# Interface mutations in a minibinder designed against the RecR Toprim domain

The target was the Toprim domain of RecR, a recombination protein from Helicobacter pylori.

Target sequence: SQLCMVLHPRDVFILEDLKDFLGRYYVLNSIEEVDFNALEKRLIEENIKEIIFAFPPTLANDSLMLYIEDKLQHFHLTFTKIAQGVP

Starting minibinder (91 residues): MTVLDRALALMAEALDELADDGSEEDAPLVNMTLREDDGKGRPRYVTFNFWVSREGAEKMFARFDRAAARDPGLRPMVAAMRRQIEEKLAQ

Predicted starting complex, target first:
Amino acid sequence: SQLCMVLHPRDVFILEDLKDFLGRYYVLNSIEEVDFNALEKRLIEENIKEIIFAFPPTLANDSLMLYIEDKLQHFHLTFTKIAQGVP
Amino acid sequence: MTVLDRALALMAEALDELADDGSEEDAPLVNMTLREDDGKGRPRYVTFNFWVSREGAEKMFARFDRAAARDPGLRPMVAAMRRQIEEKLAQ
């Protein structure tokens, strides 16, 4: 299964228009801290094998993605980035 | 629009209002998941991760109640949302 991470609830609507069906979304609401206990539990319970980052490509967001990857490095996950409407 | 879509729009409004209240550094971090079948046995899941104080949560609940009054189909989803937020605040 895949989990698509976005920064705002409205991004879910955008992604559903662009993709056939992702099914699972995680909204960070532009916060600096993620509840990793809850996230890790969800990864296990839903047998998530891939995390898709749908963040605008900024330096801050790239740093956030690396932070999340580092915190989850003990899982065997594929991390994928998709572009989100940047010129 | 499905019930989940309408709940997603409600949450976008609620979180925009919460951001206007300013930062609360000791407010708990809530993790809340909404789930809905798409009618073909392929459920959708949306998890929200946000900071909210008790005062902020009460404002969200008032917004939820107003939305459910205008759209009774939202009542089960609003109840699920309230329950998950209250569980986290009780910790």
């Amino acid at each position: 299964s895949q989990l698509c991470m976005v920064l705002h609830p409205r991004d879910v609507f955008i992604l559903e228009d662009l993709k056939d069906f992702l099914g699972r979304y995680y909204v960070l609401n532009s916060i600096e801290e993620v509840d990793f206990n809850a996230l890790e539990k969800r990864l296990i319970e839903e047998n998530i094998k891939e995390i898709i980052f749908a963040f605008p490509p900024t330096l801050a967001n790239d740093s956030l993605m690396l932070y999340i990857e580092d915190k989850l490095q003990h899982f065997h996950l594929t991390f994928t980035k998709i572009a989100q409407g940047v010129p | 629009m499905t019930v989940l879509d309408r709940a997603l729009a409600l949450m976008a409004e609620a979180l925009d209002e919460l951001a206007d209240d300013g930062s609360e550094e000791d407010a708990p971090l809530v993790n809340m998941t909404l789930r809905e079948d798409d009618g073909k046995g392929r459920p959708r899941y949306v998890t929200f991760n946000f900071w909210v104080s008790r005062e902020g949560a009460e404002k969200m609940f008032a917004r939820f109640d107003r939305a459910a009054a205008r759209d009774p189909g939202l009542r089960p989803m609003v109840a699920a949302m309230r329950r998950q937020i209250e569980e986290k605040l009780a910790q």

The site centred on a target strand, R24 to V27. Around it lay helical residues, including P9, R10, V12, F13, E16, A38 and R42, and a loop running from L28 to D35. The binder paired its second strand with the target strand, laid its first helix against target P9 to F13, and reached the loop with its first strand. All structures and binding outcomes described here were computed, not measured.

## 1. Y45→T and T47→D

The candidate carrying Y45→T and T47→D, both in the second strand, outperformed the starting design in silico by a wide margin. Both positions kept their backbone hydrogen bonds to the target strand. D47 formed a salt bridge with target R42 where threonine had offered a hydrogen bond, while T45 gave up the tyrosine's packing against target R24. Elsewhere, binder T33 gained a hydrogen bond to target R42, and binder K88 lost its salt bridge to target D35. The new charge pair plausibly helped, although this comparison could not separate the mutations. The candidate became the current lead.

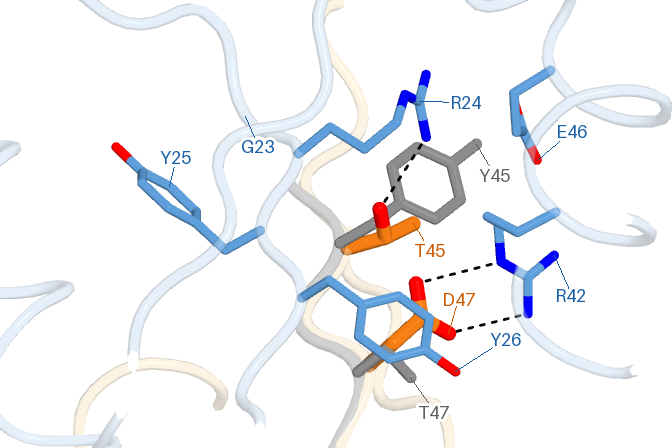
T47→D and Y45→T, with old side chains in gray, new ones in orange and target residues, including R24, Y26 and R42, in blue. Dashes in these pictures mark polar contacts in a single prediction; the text counts only contacts that most of the models share.

## 2. L8→F and N31→F

With L8→F in the first helix and N31→F in the first strand, the modelled interaction became much weaker than in the current lead. F8 added target P9 to the leucine's contacts with V12 and F13, but binder A9 and L15 lost their packing. F31 lay against target Y26 without the asparagine's hydrogen bond. The larger rings may have disturbed an already close fit, and neither was kept.

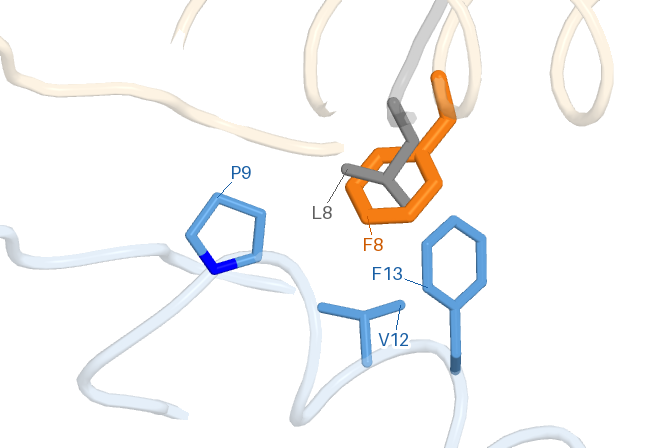
L8→F beside target P9, V12 and F13.

## 3. P43→V

P43→V, early in the second strand, was predicted to be advantageous. Proline had only grazed target G23, and valine made similarly marginal contact with F21 and G23, but neighbouring binder R42 now packed against target F21. Valine suits an extended backbone better than proline does, so the benefit may have come through the shape of the strand. The mutation was carried forward.

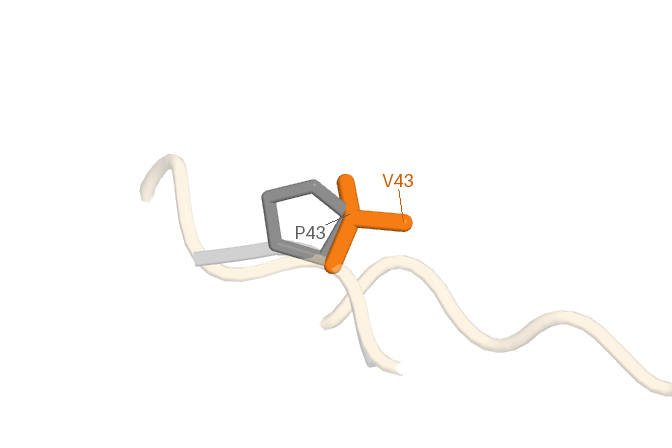
P43→V, with no target residue near enough to be drawn.

## 4. D47→Y

The D47→Y candidate underperformed the current lead in silico. Tyrosine preserved the strand pairing and packed against target L3, Y26 and R42, but could not form the salt bridge with R42. The extra packing apparently failed to make up for the lost charge pair, and aspartate was retained.

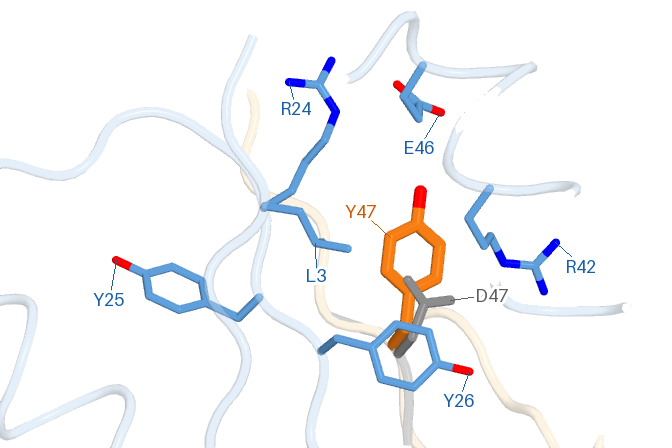
D47→Y among target residues including L3, Y26 and R42.

## 5. D16→E and R44→K

Together, D16→E in the first helix and R44→K in the second strand weakened the modelled interaction. Their respective salt bridges, to target R10 and target E16, survived. However, the longer glutamate lost the hydrogen bond to target H8, and lysine lacked the arginine's packing against target F21. This suggested that shape mattered as well as charge at one or both positions. The pair was discarded.

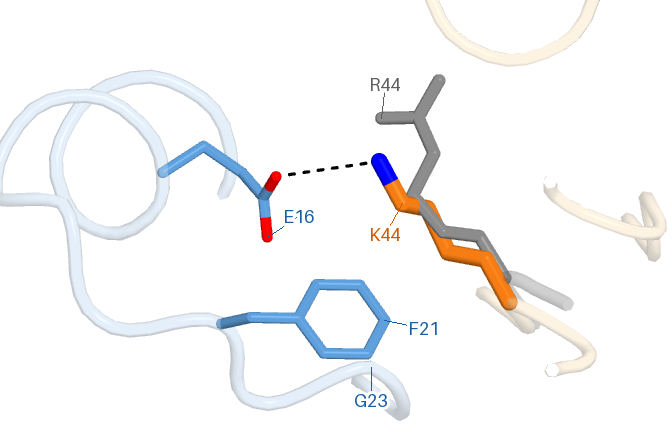
R44→K with target E16, F21 and G23.

## 6. N49→F

N49→F, in the second strand, was predicted to be severely damaging. Asparagine had hydrogen-bonded to the backbone of target E33 and D35, which a phenyl ring cannot do. F49 packed against target Y26 and D35 but also lost the main-chain bond to target N29, while binder N31 lost its contacts with target Y26 and A38. The target loop appeared to need a polar partner, and the mutation was dropped.

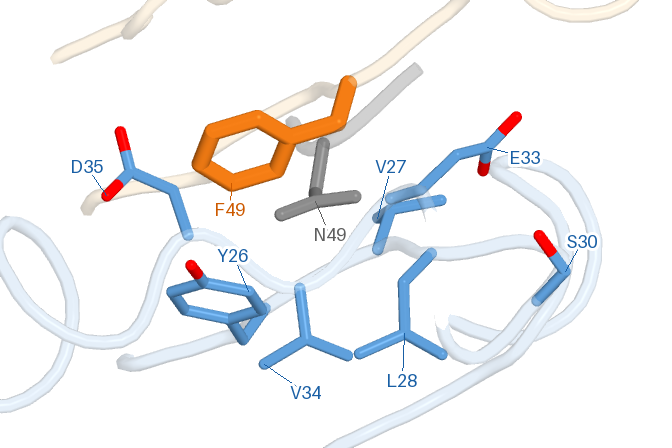
N49→F with target Y26, V27 and nearby loop residues, including E33 and D35.

## 7. L10→V and T45→G

Combining L10→V in the first helix with T45→G gave a candidate that underperformed in silico. Neither residue at position 10 had a consistent target contact, and G45 kept the backbone bonds to target G23 and Y25, so the direct contacts explained little. Glycine may have loosened the strand, and binder R35 now lay near the similarly charged target R24. The current lead was unchanged.

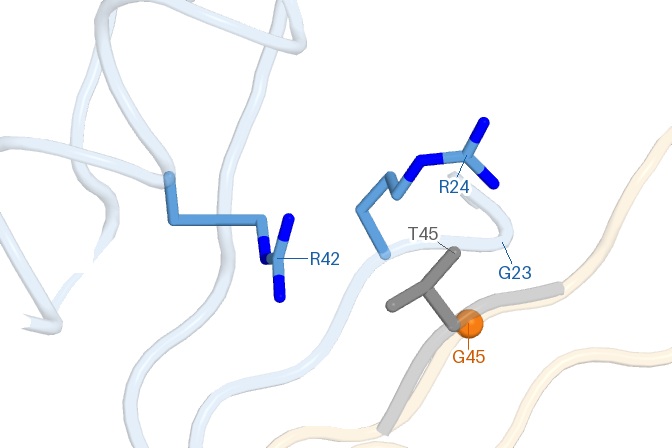
T45→G near target G23, R24 and R42.

## 8. L8→A and F48→L

The modelled interaction weakened sharply with L8→A and F48→L. Alanine scarcely reached target V12 and F13, against which leucine had packed. In the second strand, L48 still met target P9 and V27, but with a smaller side chain. The pair probably left this hydrophobic patch underfilled, though the share of each mutation was unresolved. Neither was adopted.

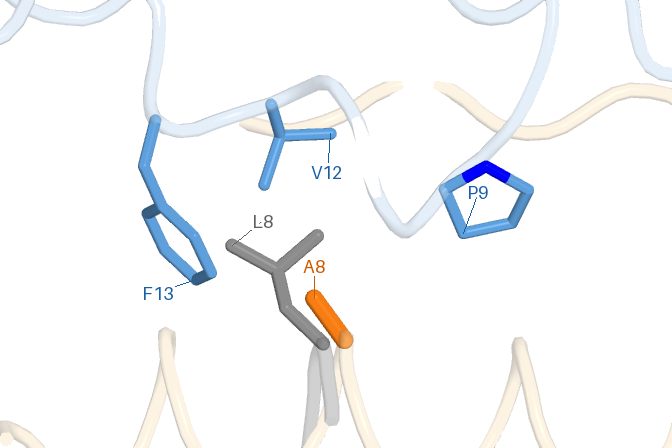
L8→A facing target P9, V12 and F13.

## 9. T45→G

On its own, T45→G was predicted to be damaging. Glycine kept the backbone bond to target Y25 but, in this model, lost the one to G23. The mutation was therefore unfavorable even without L10→V, consistent with a flexible residue destabilising the paired strand. Threonine stayed.

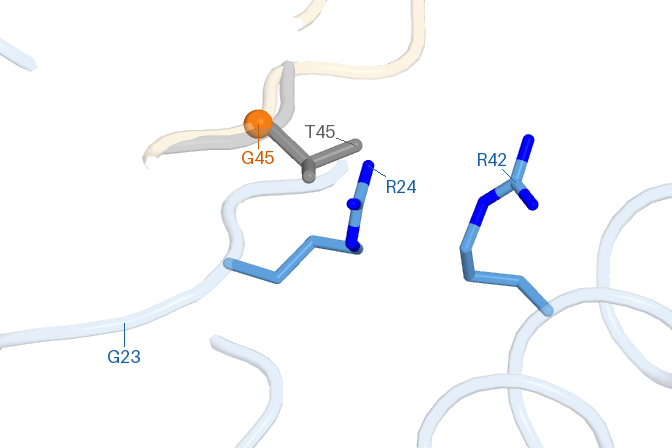
The single mutation T45→G with target G23, R24 and R42.

## 10. D47→N

The candidate with D47→N greatly underperformed the current lead in silico. Asparagine retained the strand pairing but made a neutral hydrogen bond to target R42 in place of the salt bridge, and binder T33 lost its own bond to that arginine. Because the two side chains are almost the same size, the result pointed to negative charge as the useful property, in agreement with D47→Y. D47 was kept.

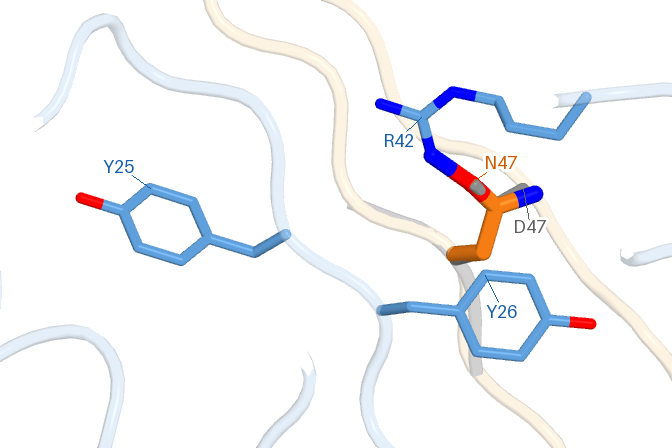
D47→N beside target Y25, Y26 and R42.

## 11. L15→I and N49→H

Pairing L15→I in the first helix with N49→H made the modelled interaction weaker. Isoleucine preserved the packing against target P9 and N29, although binder A12 lost contact with P9. Histidine added packing against target V34 and D35 and still bonded to the D35 backbone, but no longer to that of E33. A rigid ring may have matched the loop less well, but either mutation could have been responsible. Both were set aside.

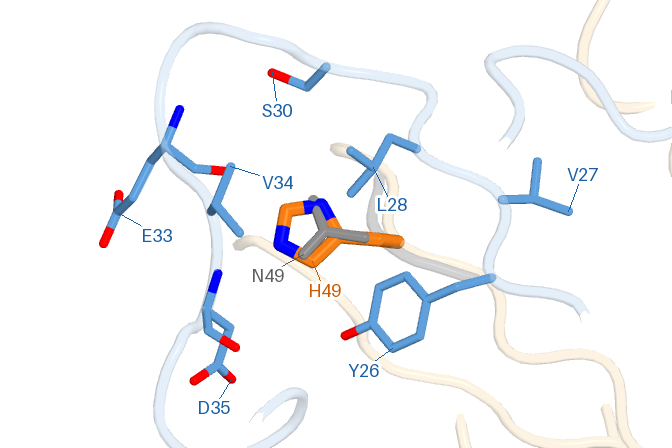
N49→H with target residues including Y26, L28, E33, V34 and D35.

## 12. D16→Q and N49→F

D16→Q combined with N49→F was predicted to be highly damaging. The binder could not be placed reliably on the target, so no new contacts could be assigned. The mutations removed the charge that had paired with target R10 and the amide that had bonded to the target loop. Since N49→F alone had already been very unfavorable, the effect of D16→Q remained unknown. The current lead stood.

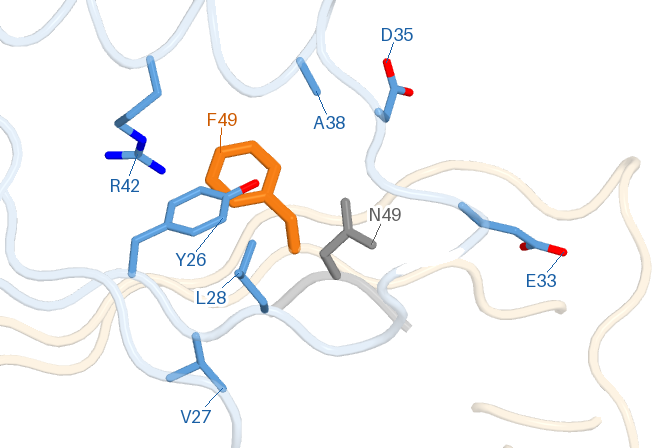
N49→F shown with target residues including Y26, E33, D35 and A38.

## 13. L8→M and L15→V

A candidate with L8→M and L15→V underperformed in silico. Methionine packed against target V12 and F13 as leucine had, while valine kept target P9 and N29 and added H8. The only lost contact was the bond from binder N49 to the target E33 backbone, so the mutated positions offered no clear explanation. Both leucines were retained.

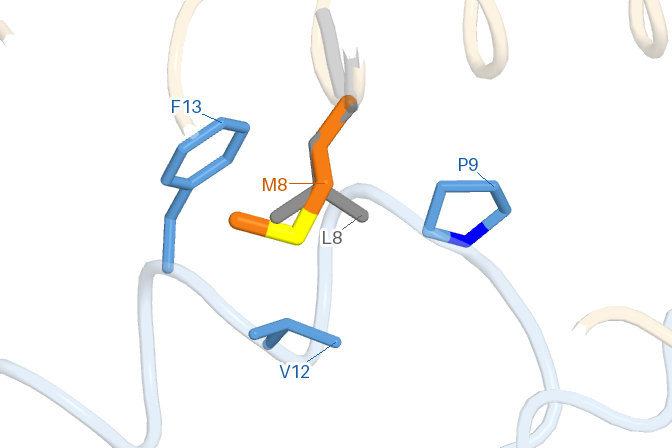
L8→M next to target P9, V12 and F13.

## 14. T45→Y

Restoring the original residue through T45→Y weakened the modelled interaction. Tyrosine kept both backbone bonds and added packing against target R24 and E46, while binder R42 lost contact with target F21. The preference for threonine over both tyrosine and glycine suggested that a compact, β-branched residue supporting the strand mattered more here than additional contacts. The reversion was not kept.

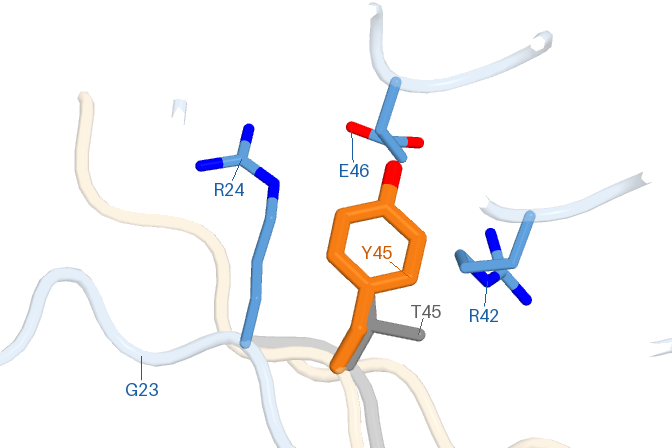
T45→Y with target G23, R24, R42 and E46.

## 15. R44→P and F48→D

R44→P with F48→D was predicted to be severely damaging. No dependable bound arrangement emerged, leaving only chemical inference. Proline removed the side chain that had engaged target E16 and F21 and may have distorted the strand, while aspartate introduced a charge where phenylalanine had covered the nonpolar target P9 and V27. Either could have caused the loss, and both were rejected.

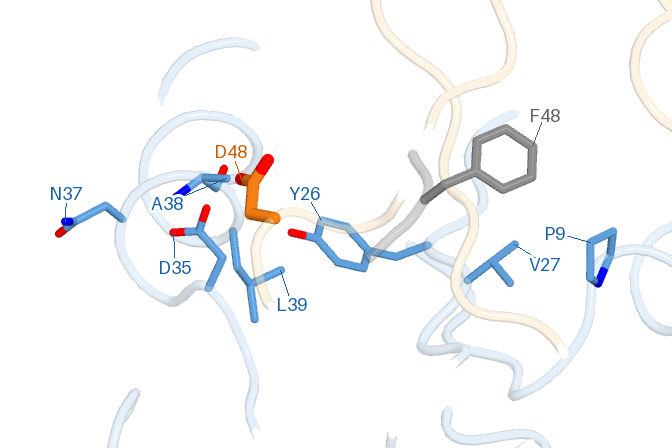
F48→D laid onto the current lead's pose, with target residues including P9, Y26 and V27.

## 16. T33→F and N49→Q

With T33→F in the first strand and N49→Q, the candidate outperformed the current lead in silico. F33 replaced a hydrogen bond to target R42 with packing, a common arrangement between an aromatic ring and arginine. Q49 kept the bonds to the target E33 and D35 backbone and added others to Y26 and the L28 backbone, while losing the main-chain bond to N29. Binder N31 switched its hydrogen bond from target Y26 to D35, and binder L15 and V46 lost some packing. The longer amide may have fitted the loop better, but neither mutation was tested alone. Both were carried forward.

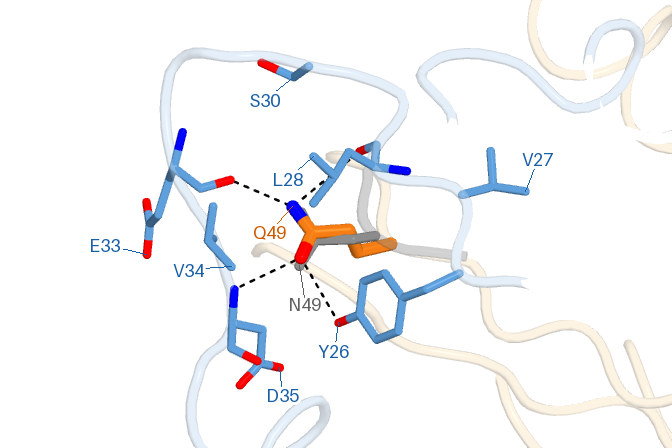
N49→Q among target residues including Y26, L28, E33 and D35.

## Final design and interface preferences

Candidate 16 was the best design overall, carrying T33→F, P43→V, Y45→T, T47→D and N49→Q. It far outperformed the starting design in silico, and its interface was predicted with confidence.

Final sequence: MTVLDRALALMAEALDELADDGSEEDAPLVNMFLREDDGKGRVRTVDFQFWVSREGAEKMFARFDRAAARDPGLRPMVAAMRRQIEEKLAQ

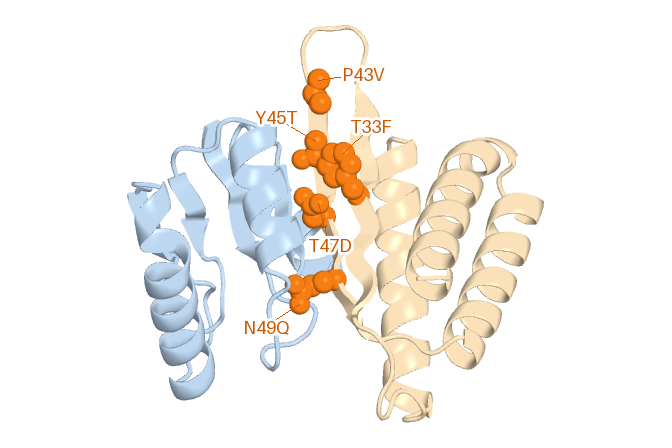
The final complex, with the target in pale blue, the binder in pale orange and the side chains that differ from the start as orange spheres.

The predictions favored a binder strand paired with target G23, Y25 and V27, with β-branched residues at binder positions 43 and 45. The clearest side-chain preferences were a negative charge at position 47, opposite target R42, and a polar amide at 49 to bond with the target loop backbone. Glutamine at 49 was favored jointly with phenylalanine at 33. Binder L8, L15 and F48 covered the hydrophobic patch formed by target P9, V12, F13 and V27, while binder D16 and R44 complemented target R10 and E16, although these five positions were mutated only in pairs.

The predictions argued against removing the charge at 47, placing phenylalanine at 49, or using glycine or tyrosine at 45. Candidates that resized the hydrophobic side chains or put a charge among them also fared worse. Extra packing was generally not favored when it cost the salt bridge to target R42 or the hydrogen bonds to the target loop.